The target was the ribosomal processing cysteine protease Prp from a Tissierellia bacterium: MIKVVFEQEDDYILAFSSKGHAGLAAEGEDIVCAAVSALLFSVVNTLDHYRAMIDLRMSDKGYLRCEIKEGHRDKEIQAILQVAKVGIDSIVQEYSQYISVVVIDRRIMSC

The starting nanobody, numbered sequentially along its chain, was: DVQLQASGGGSVQAGGSLRLSCVASQNIFSAAMMGWYRQVPGSQRERVALILLRFTDYAGSVEGRFTISRDNAKNSIYLQMNNLKPEDSAVYYCRAISLGSYWGQGTQVTVSS

Here is the predicted structure of the unmutated complex.
């Protein structure tokens, strides 16, 4: 199962992460992994193009974490992050047994 | 079909340097995670380095000695290998991870003591 986490403060997204495997059998049936990767890599690339102050961690085992270190409340940055959120929500609606999404309030986690 | 062409392998004495290159047949590098892997006969391929945008990750055994880089204008990634050791001898493969996973052909690196 893929787990996607969005971290936010006051409805502003400041980080997202993805980990795990969709559990789809056989090559070519792993469309959930392909959809998530295409979406999140495009979002990261677009954030970088807009010169967002990003901190990125990654592995070849299905882990990706993107955090906006500074200025995440900017209008353009939030719009790009909302593409990730809307896209993940859409994938979850069709493939809920292979992917889950959680939204976490960052202020609760800061302790 | 995406093709990856790896080159730059060869023989070198311990302490020496080599630079590997990998060029893609299509312009997919800006949206793909790219990497270098290596394989010693009888073992599984192991990750050496990954790159996505400007961000990199290295296996502990090569950190500080190897540097992965990319040139999007040339659809290429590179692996600069410094202070080579005999245990770095392997077939090196490049990989692109995007909508699918694509492998290049291997290039042999041989480090003699």
């Amino acid at each position: 199962m893929i787990k996607v986490v969005f971290e936010q403060e006051d409805d502003y997204i400041l980080a997202f992460s993805s980990k795990g495997h969709a559990g789809l059998a056989a090559e070519g049936e792993d469309i959930v992994c392909a959809a998530v990767s295409a979406l999140l890599f495009s979002v990261v690339n677009t954030l970088d193009h807009y010169r967002a102050m990003i901190d990125l961690r990654m592995s070849d085992k299905g882990y990706l974490r993107c955090e906006i270190k500074e200025g995440h409340r900017d209008k353009e940055i939030q719009a790009i992050l909302q593409v990730a959120k809307v896209g993940i929500d859409s994938i979850v609606q069709e493939y809920s047994q292979y992917i889950s999404v959680v939204v976490i309030d960052r202020r609760i986690m800061s302790c | 079909d995406v093709q990856l062409q790896a080159s730059g392998g060869g023989s070198v004495q311990a302490g020496g340097s080599l630079r590997l290159s990998c060029v893609a047949s299509q312009n997919i590098f800006s949206a793909a995670m790219m990497g270098w892997y290596r394989q010693v006969p009888g073992s599984q391929r192991e990750r050496v380095a990954l790159i996505l945008l400007r961000f990199t990750d290295y296996a502990g055994s090569v950190e500080g000695r190897f540097t992965i880089s990319r040139d999007n204008a040339k659809n290429s990634i590179y692996l600069q290998m410094n202070n080579l050791k005999p245990e770095d001898s392997a077939v090196y493969y490049c990989r692109a991870i995007s909508l699918g996973s694509y492998w290049g052909q291997g290039t042999q690196v041989t480090v003699s003591s």

All structures and effects on binding described here were computational predictions, not measurements.

Step 1, Leu52→Asn in CDR2, was predicted to be harmful, and the starting design remained the parent. The mutation put a polar amide in place of a hydrophobic side chain, but neither design could be placed reliably on the target, so contacts could not explain the result.

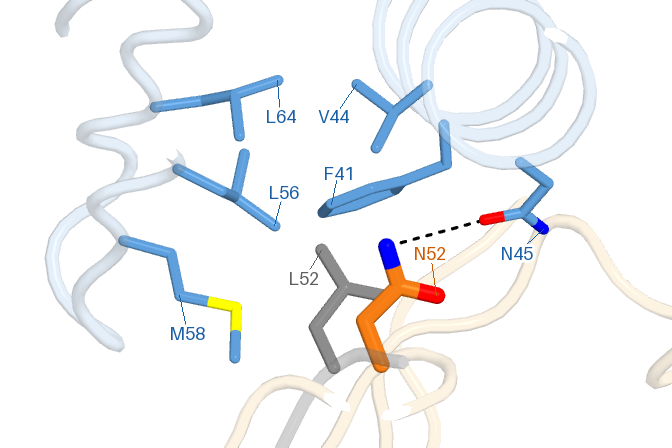
Leu52→Asn is shown near target Phe41, Leu56 and Met58, with the old side chain gray, the new one orange and target residues blue. These views use one predicted model apiece and draw its polar contacts as dashes; the description keeps to bonds found in a majority of the models.

In step 2, Ser98→Phe in CDR3 made the modelled interaction far stronger and was carried forward. The nanobody now took up a definite position, with the new ring against target Phe41. An aromatic pairing on that helix probably supplied an anchor that the small, polar serine could not.

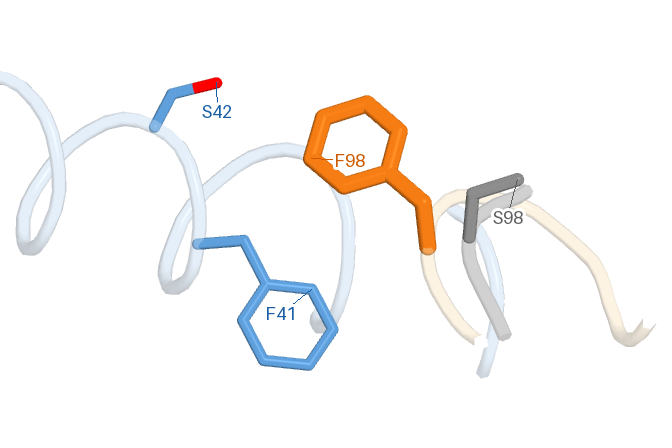
Ser98→Phe is shown beside target Phe41 and Ser42.

Step 3, Ala31→Pro + Leu50→Ala + Ile51→Thr + Arg95→Gly, was far inferior by the score and was discarded. In the parent, Leu50 had rested against target Ser59 and Asp60. The other three had made only glancing contacts: Ala31 with target Phe41 and Asn45, Ile51 with Met58, and Arg95 with Asp60. The variant had no reliable placement. Lost packing or altered loop shapes could have been responsible, but no single mutation could be blamed.

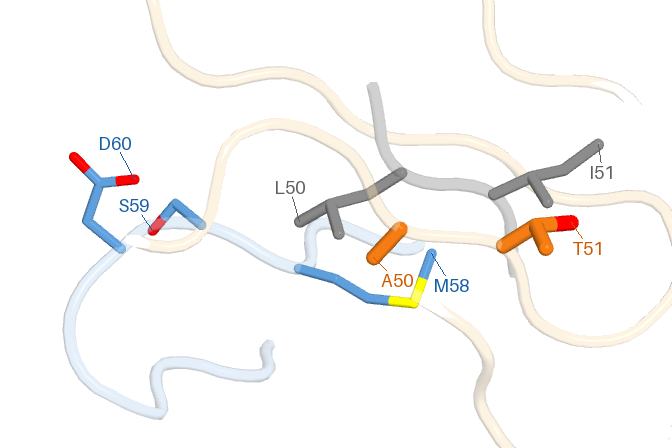
Leu50→Ala + Ile51→Thr are shown with target Met58, Ser59 and Asp60.

With Asp57→Glu in CDR2, step 4 weakened the modelled interaction, and the parent stood. The longer acid made fuller contact with target Met58, and binder Met33 reached target Phe41, but binder Phe98 lost its hold on that ring. Losing the aromatic pair may have outweighed both gains.

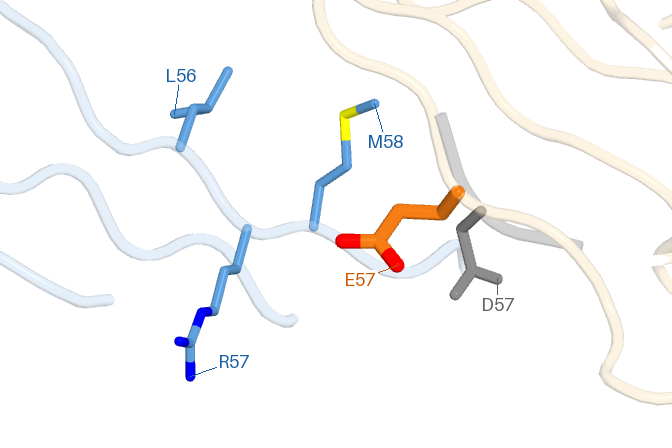
Asp57→Glu is shown along target Leu56, Arg57 and Met58.

Step 5 combined Phe55→Ala + Asp57→Glu + Leu99→Thr + Ser101→Asp, was predicted to be helpful, and became the parent. In CDR2, Ala55 kept the contacts with target Leu56 and Met58 while giving up Ile54 and Asp55, and Glu57 lay more fully against Met58. In CDR3, Thr99 met target Ala34 as well as Ala38, and Asp101 grazed target Gly23, where serine had made no lasting contact. Credit could not be assigned, although the cost of Glu57 alone suggested that the gain depended on its companions.

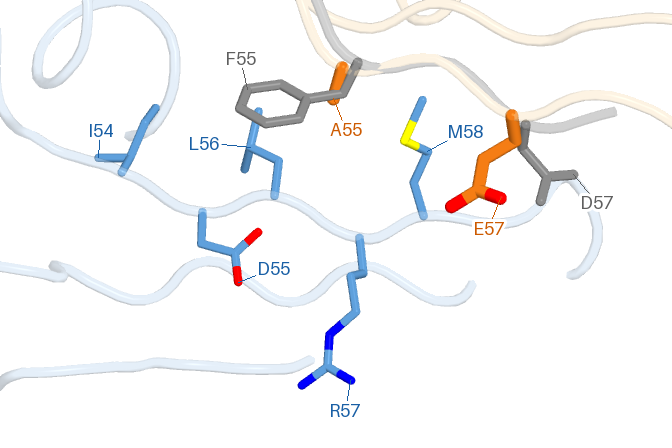
Phe55→Ala + Asp57→Glu are shown with the target stretch from Ile54 to Met58.

Leu52→Gly, in step 6, left the modelled interaction far weaker and was dropped. The leucine had sat against target Phe41, Leu56 and Met58, bridging a helix and a strand. Without it the nanobody found no settled position, plausibly because glycine left this hydrophobic patch uncovered and loosened CDR2.

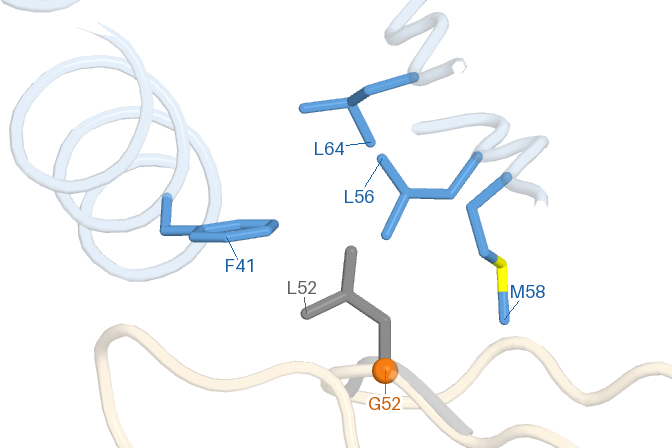
Leu52→Gly is overlaid on the parent's pose, with target Phe41, Leu56, Met58 and Leu64.

Step 7, Ala31→Ile in CDR1, was predicted to be harmless but no improvement, so alanine stayed. Alanine had only brushed target Phe41 and Asn45, whereas isoleucine leaned on Asn45, and binder Met33 gained contact with Phe41. Extra hydrocarbon against a polar amide apparently earned little.

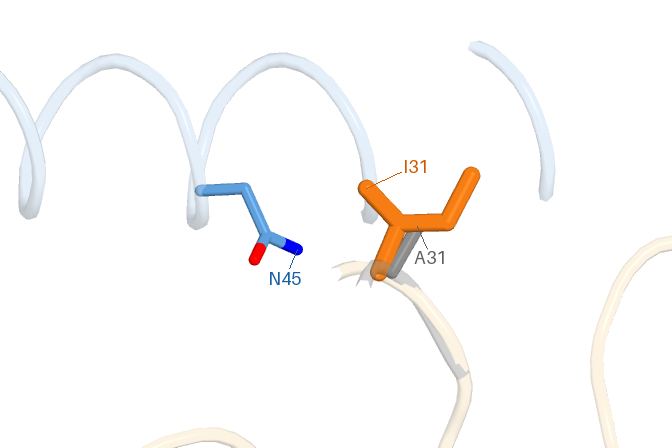
Ala31→Ile is shown next to target Asn45.

Step 8 repeated Leu52→Asn on the current parent; it was far inferior by the score and was rejected. The leucine's contacts with target Phe41, Leu56 and Met58 gave way to an uncertain placement. Since asparagine is close to leucine in size, the site seemed to need nonpolar character as well as bulk.

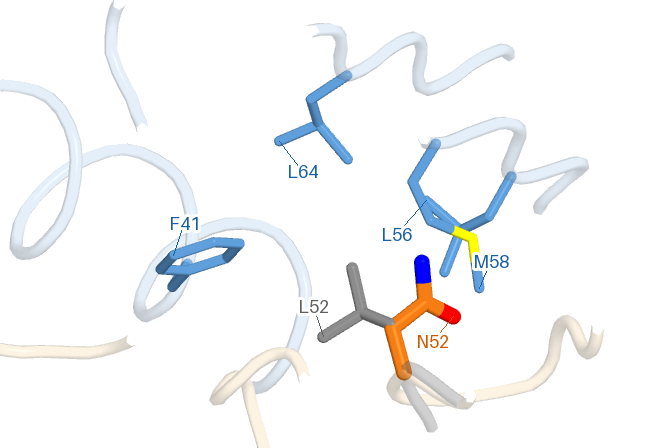
Leu52→Asn is overlaid on the parent's pose, with target Phe41, Leu56, Met58 and Leu64.

The modelled interaction got stronger in step 9 with Thr99→Ala, which was kept. Alanine only skimmed target Ala34 and Ala38, where threonine had made firmer contact, and the salt bridge from binder Arg95 to target Asp60 disappeared. These losses did not explain the gain, though a small nonpolar residue may have fitted more easily beside the helix.

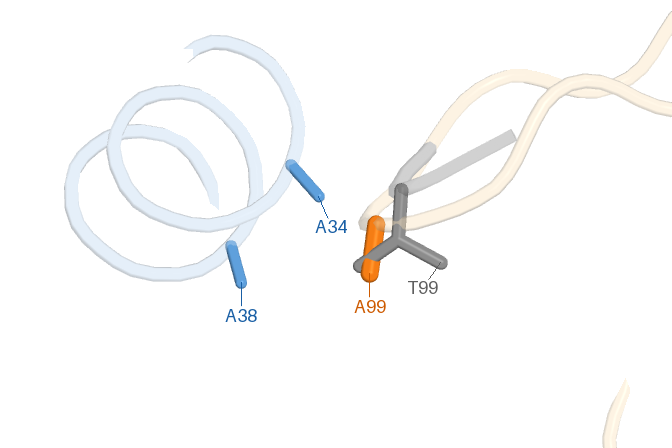
Thr99→Ala is shown facing target Ala34 and Ala38.

Step 10, the reversion Ala55→Phe, was predicted to be harmful and was not retained. The ring reached target Ile54 and kept Leu56 but lost Met58, while binder Leu53 shifted from target Leu56 to Asn45. Bulk here seemed to change how CDR2 sat on the strand, which suggested that removing the ring had contributed in step 5.

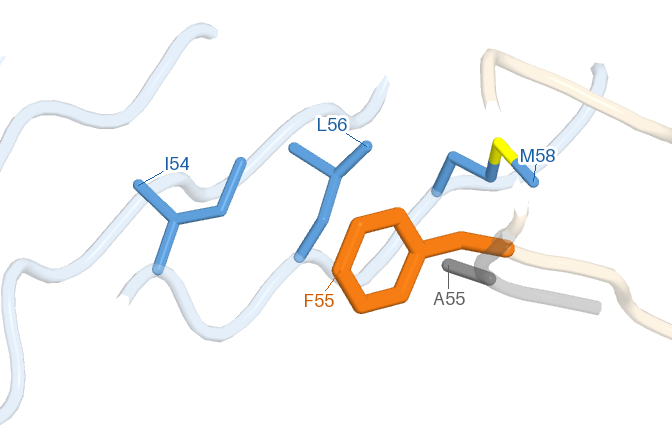
Ala55→Phe is shown with target Ile54, Leu56 and Met58.

In step 11, Leu53→Ala in CDR2 was superior by the score and gave a new parent. Leucine had contacted target Val44, Asp48 and Leu56. Alanine kept only Asp48, but the neighbouring binder Leu52 now reached Val44. Trimming one side chain may have let a more important one settle into the hydrophobic patch.

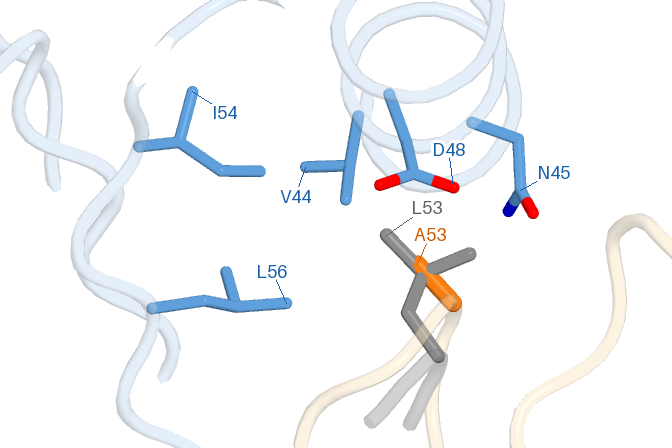
Leu53→Ala is shown among target Val44, Asn45, Asp48 and Leu56.

Leu50→Tyr in CDR2 made the modelled interaction weaker in step 12, so leucine stayed. It had spanned target Met58, Ser59 and Asp60, whereas tyrosine met only Asp60. Binder Glu57 gained contact with target Arg57 and a hydrogen bond to the Met58 backbone. However, framework Tyr37 lost its hydrogen bond and packing with target Asp60, and binder Ala55 left Met58. The larger ring probably crowded this edge of the interface.

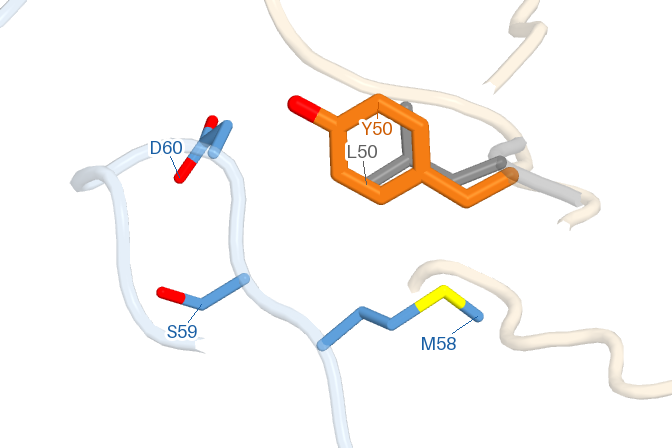
Leu50→Tyr is shown beside target Met58, Ser59 and Asp60.

Step 13, Phe98→Arg, was predicted to be very harmful and was set aside. Phenylalanine had lain against target Ala38 and Phe41, while arginine made only faint contact with Ser37 and Phe41. Binder Arg47 also lost target Asp60, and binder Glu57 lost Met58. A flexible, charged chain appeared to be a poor substitute for a ring on this nonpolar helix face.

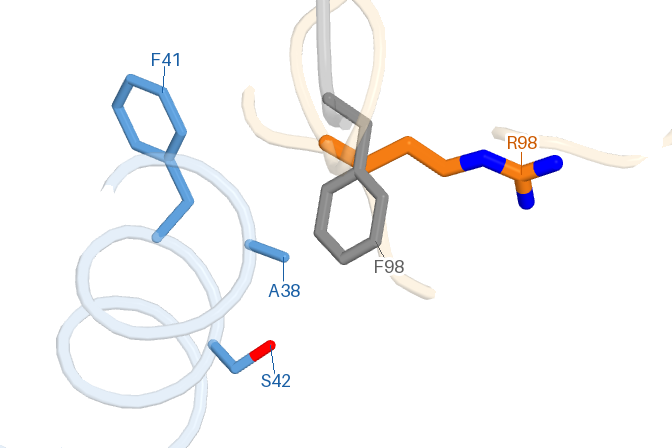
Phe98→Arg is shown with target Ala38, Phe41 and Ser42.

In step 14, Leu52→Glu was far inferior by the score, leaving the parent unchanged. The leucine had been nestled among target Phe41, Val44, Leu56 and Met58, and the variant could not be positioned with confidence. Burying a carboxylate there would likely be costly, consistent with the need for a hydrophobic side chain inferred from glycine and asparagine.

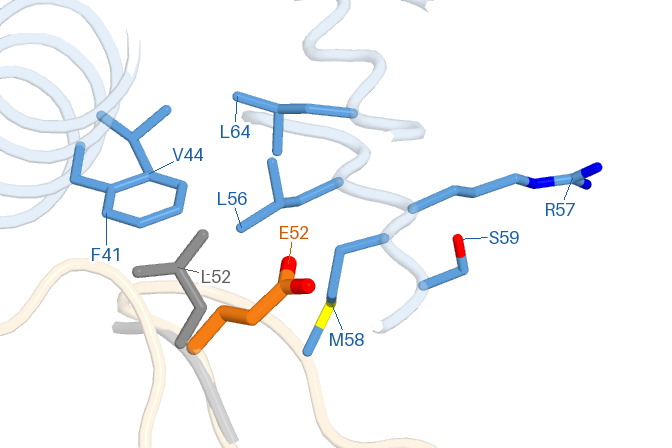
Leu52→Glu is overlaid on the parent's pose, near target Phe41, Val44, Leu56 and Met58.

Glu57→Phe, in step 15, greatly weakened the modelled interaction and was discarded. The ring kept target Met58 and added Arg57, but target Asp60 lost both its hydrogen bond from binder Tyr37 and its contact with binder Leu50. Binder Ala55 also came away from Met58. As in step 12, a local gain seemed to come at the expense of the fit around Asp60.

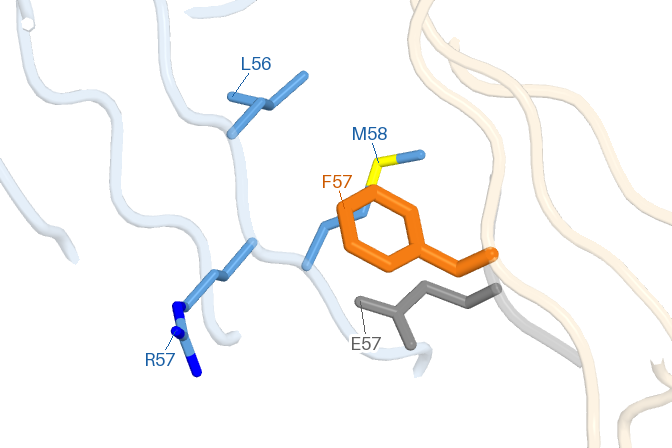
Glu57→Phe is shown along target Leu56, Arg57 and Met58.

Step 16, Ala31→Tyr, was predicted to be harmful and was not kept. Either residue could hydrogen-bond to target Asn45 through its backbone, so the ring added no contact, and binder Ala55 lost target Met58. A small shift of the binder was a possible cause.

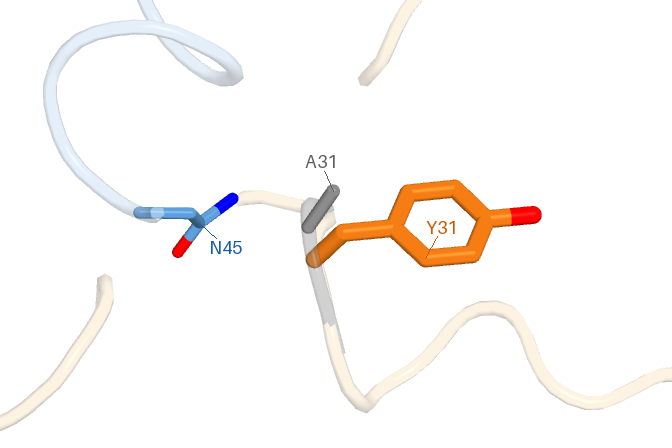
Ala31→Tyr is shown next to target Asn45.

The best design carried Leu53→Ala + Phe55→Ala + Asp57→Glu + Ser98→Phe + Leu99→Ala + Ser101→Asp. It was far superior to the start by the score, with a confidently predicted interface, and its sequence was: DVQLQASGGGSVQAGGSLRLSCVASQNIFSAAMMGWYRQVPGSQRERVALILARATEYAGSVEGRFTISRDNAKNSIYLQMNNLKPEDSAVYYCRAIFAGDYWGQGTQVTVSS

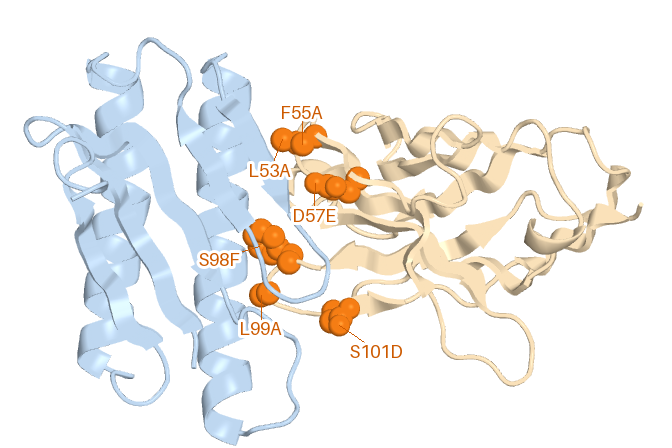
The whole complex is shown with the target pale blue, the binder pale orange and side chains that differ from the start as orange spheres.

Overall, the predictions favored two hydrophobic anchors on the binder: Leu52 among target Phe41, Val44, Leu56 and Met58, and Phe98 against target Ala38 and Phe41. Next to these they favored small side chains, with alanine preferred at binder positions 53, 55 and 99, even where a larger residue touched more of the target. Alanine also sufficed at position 31, which bonded to target Asn45 through its backbone.

Around this core, binder Leu50, Tyr37 and Arg47 held target Asp60, binder Met33 covered target Phe41 and Met58, and binder Arg54 formed a salt bridge with target Asp48. Of these supporting residues only Leu50 was varied, and neither Glu57 nor Asp101 was shown to help alone. The predictions argued against glycine or polar residues at binder position 52, serine or arginine at 98, and aromatic rings at 31, 50, 55 or 57.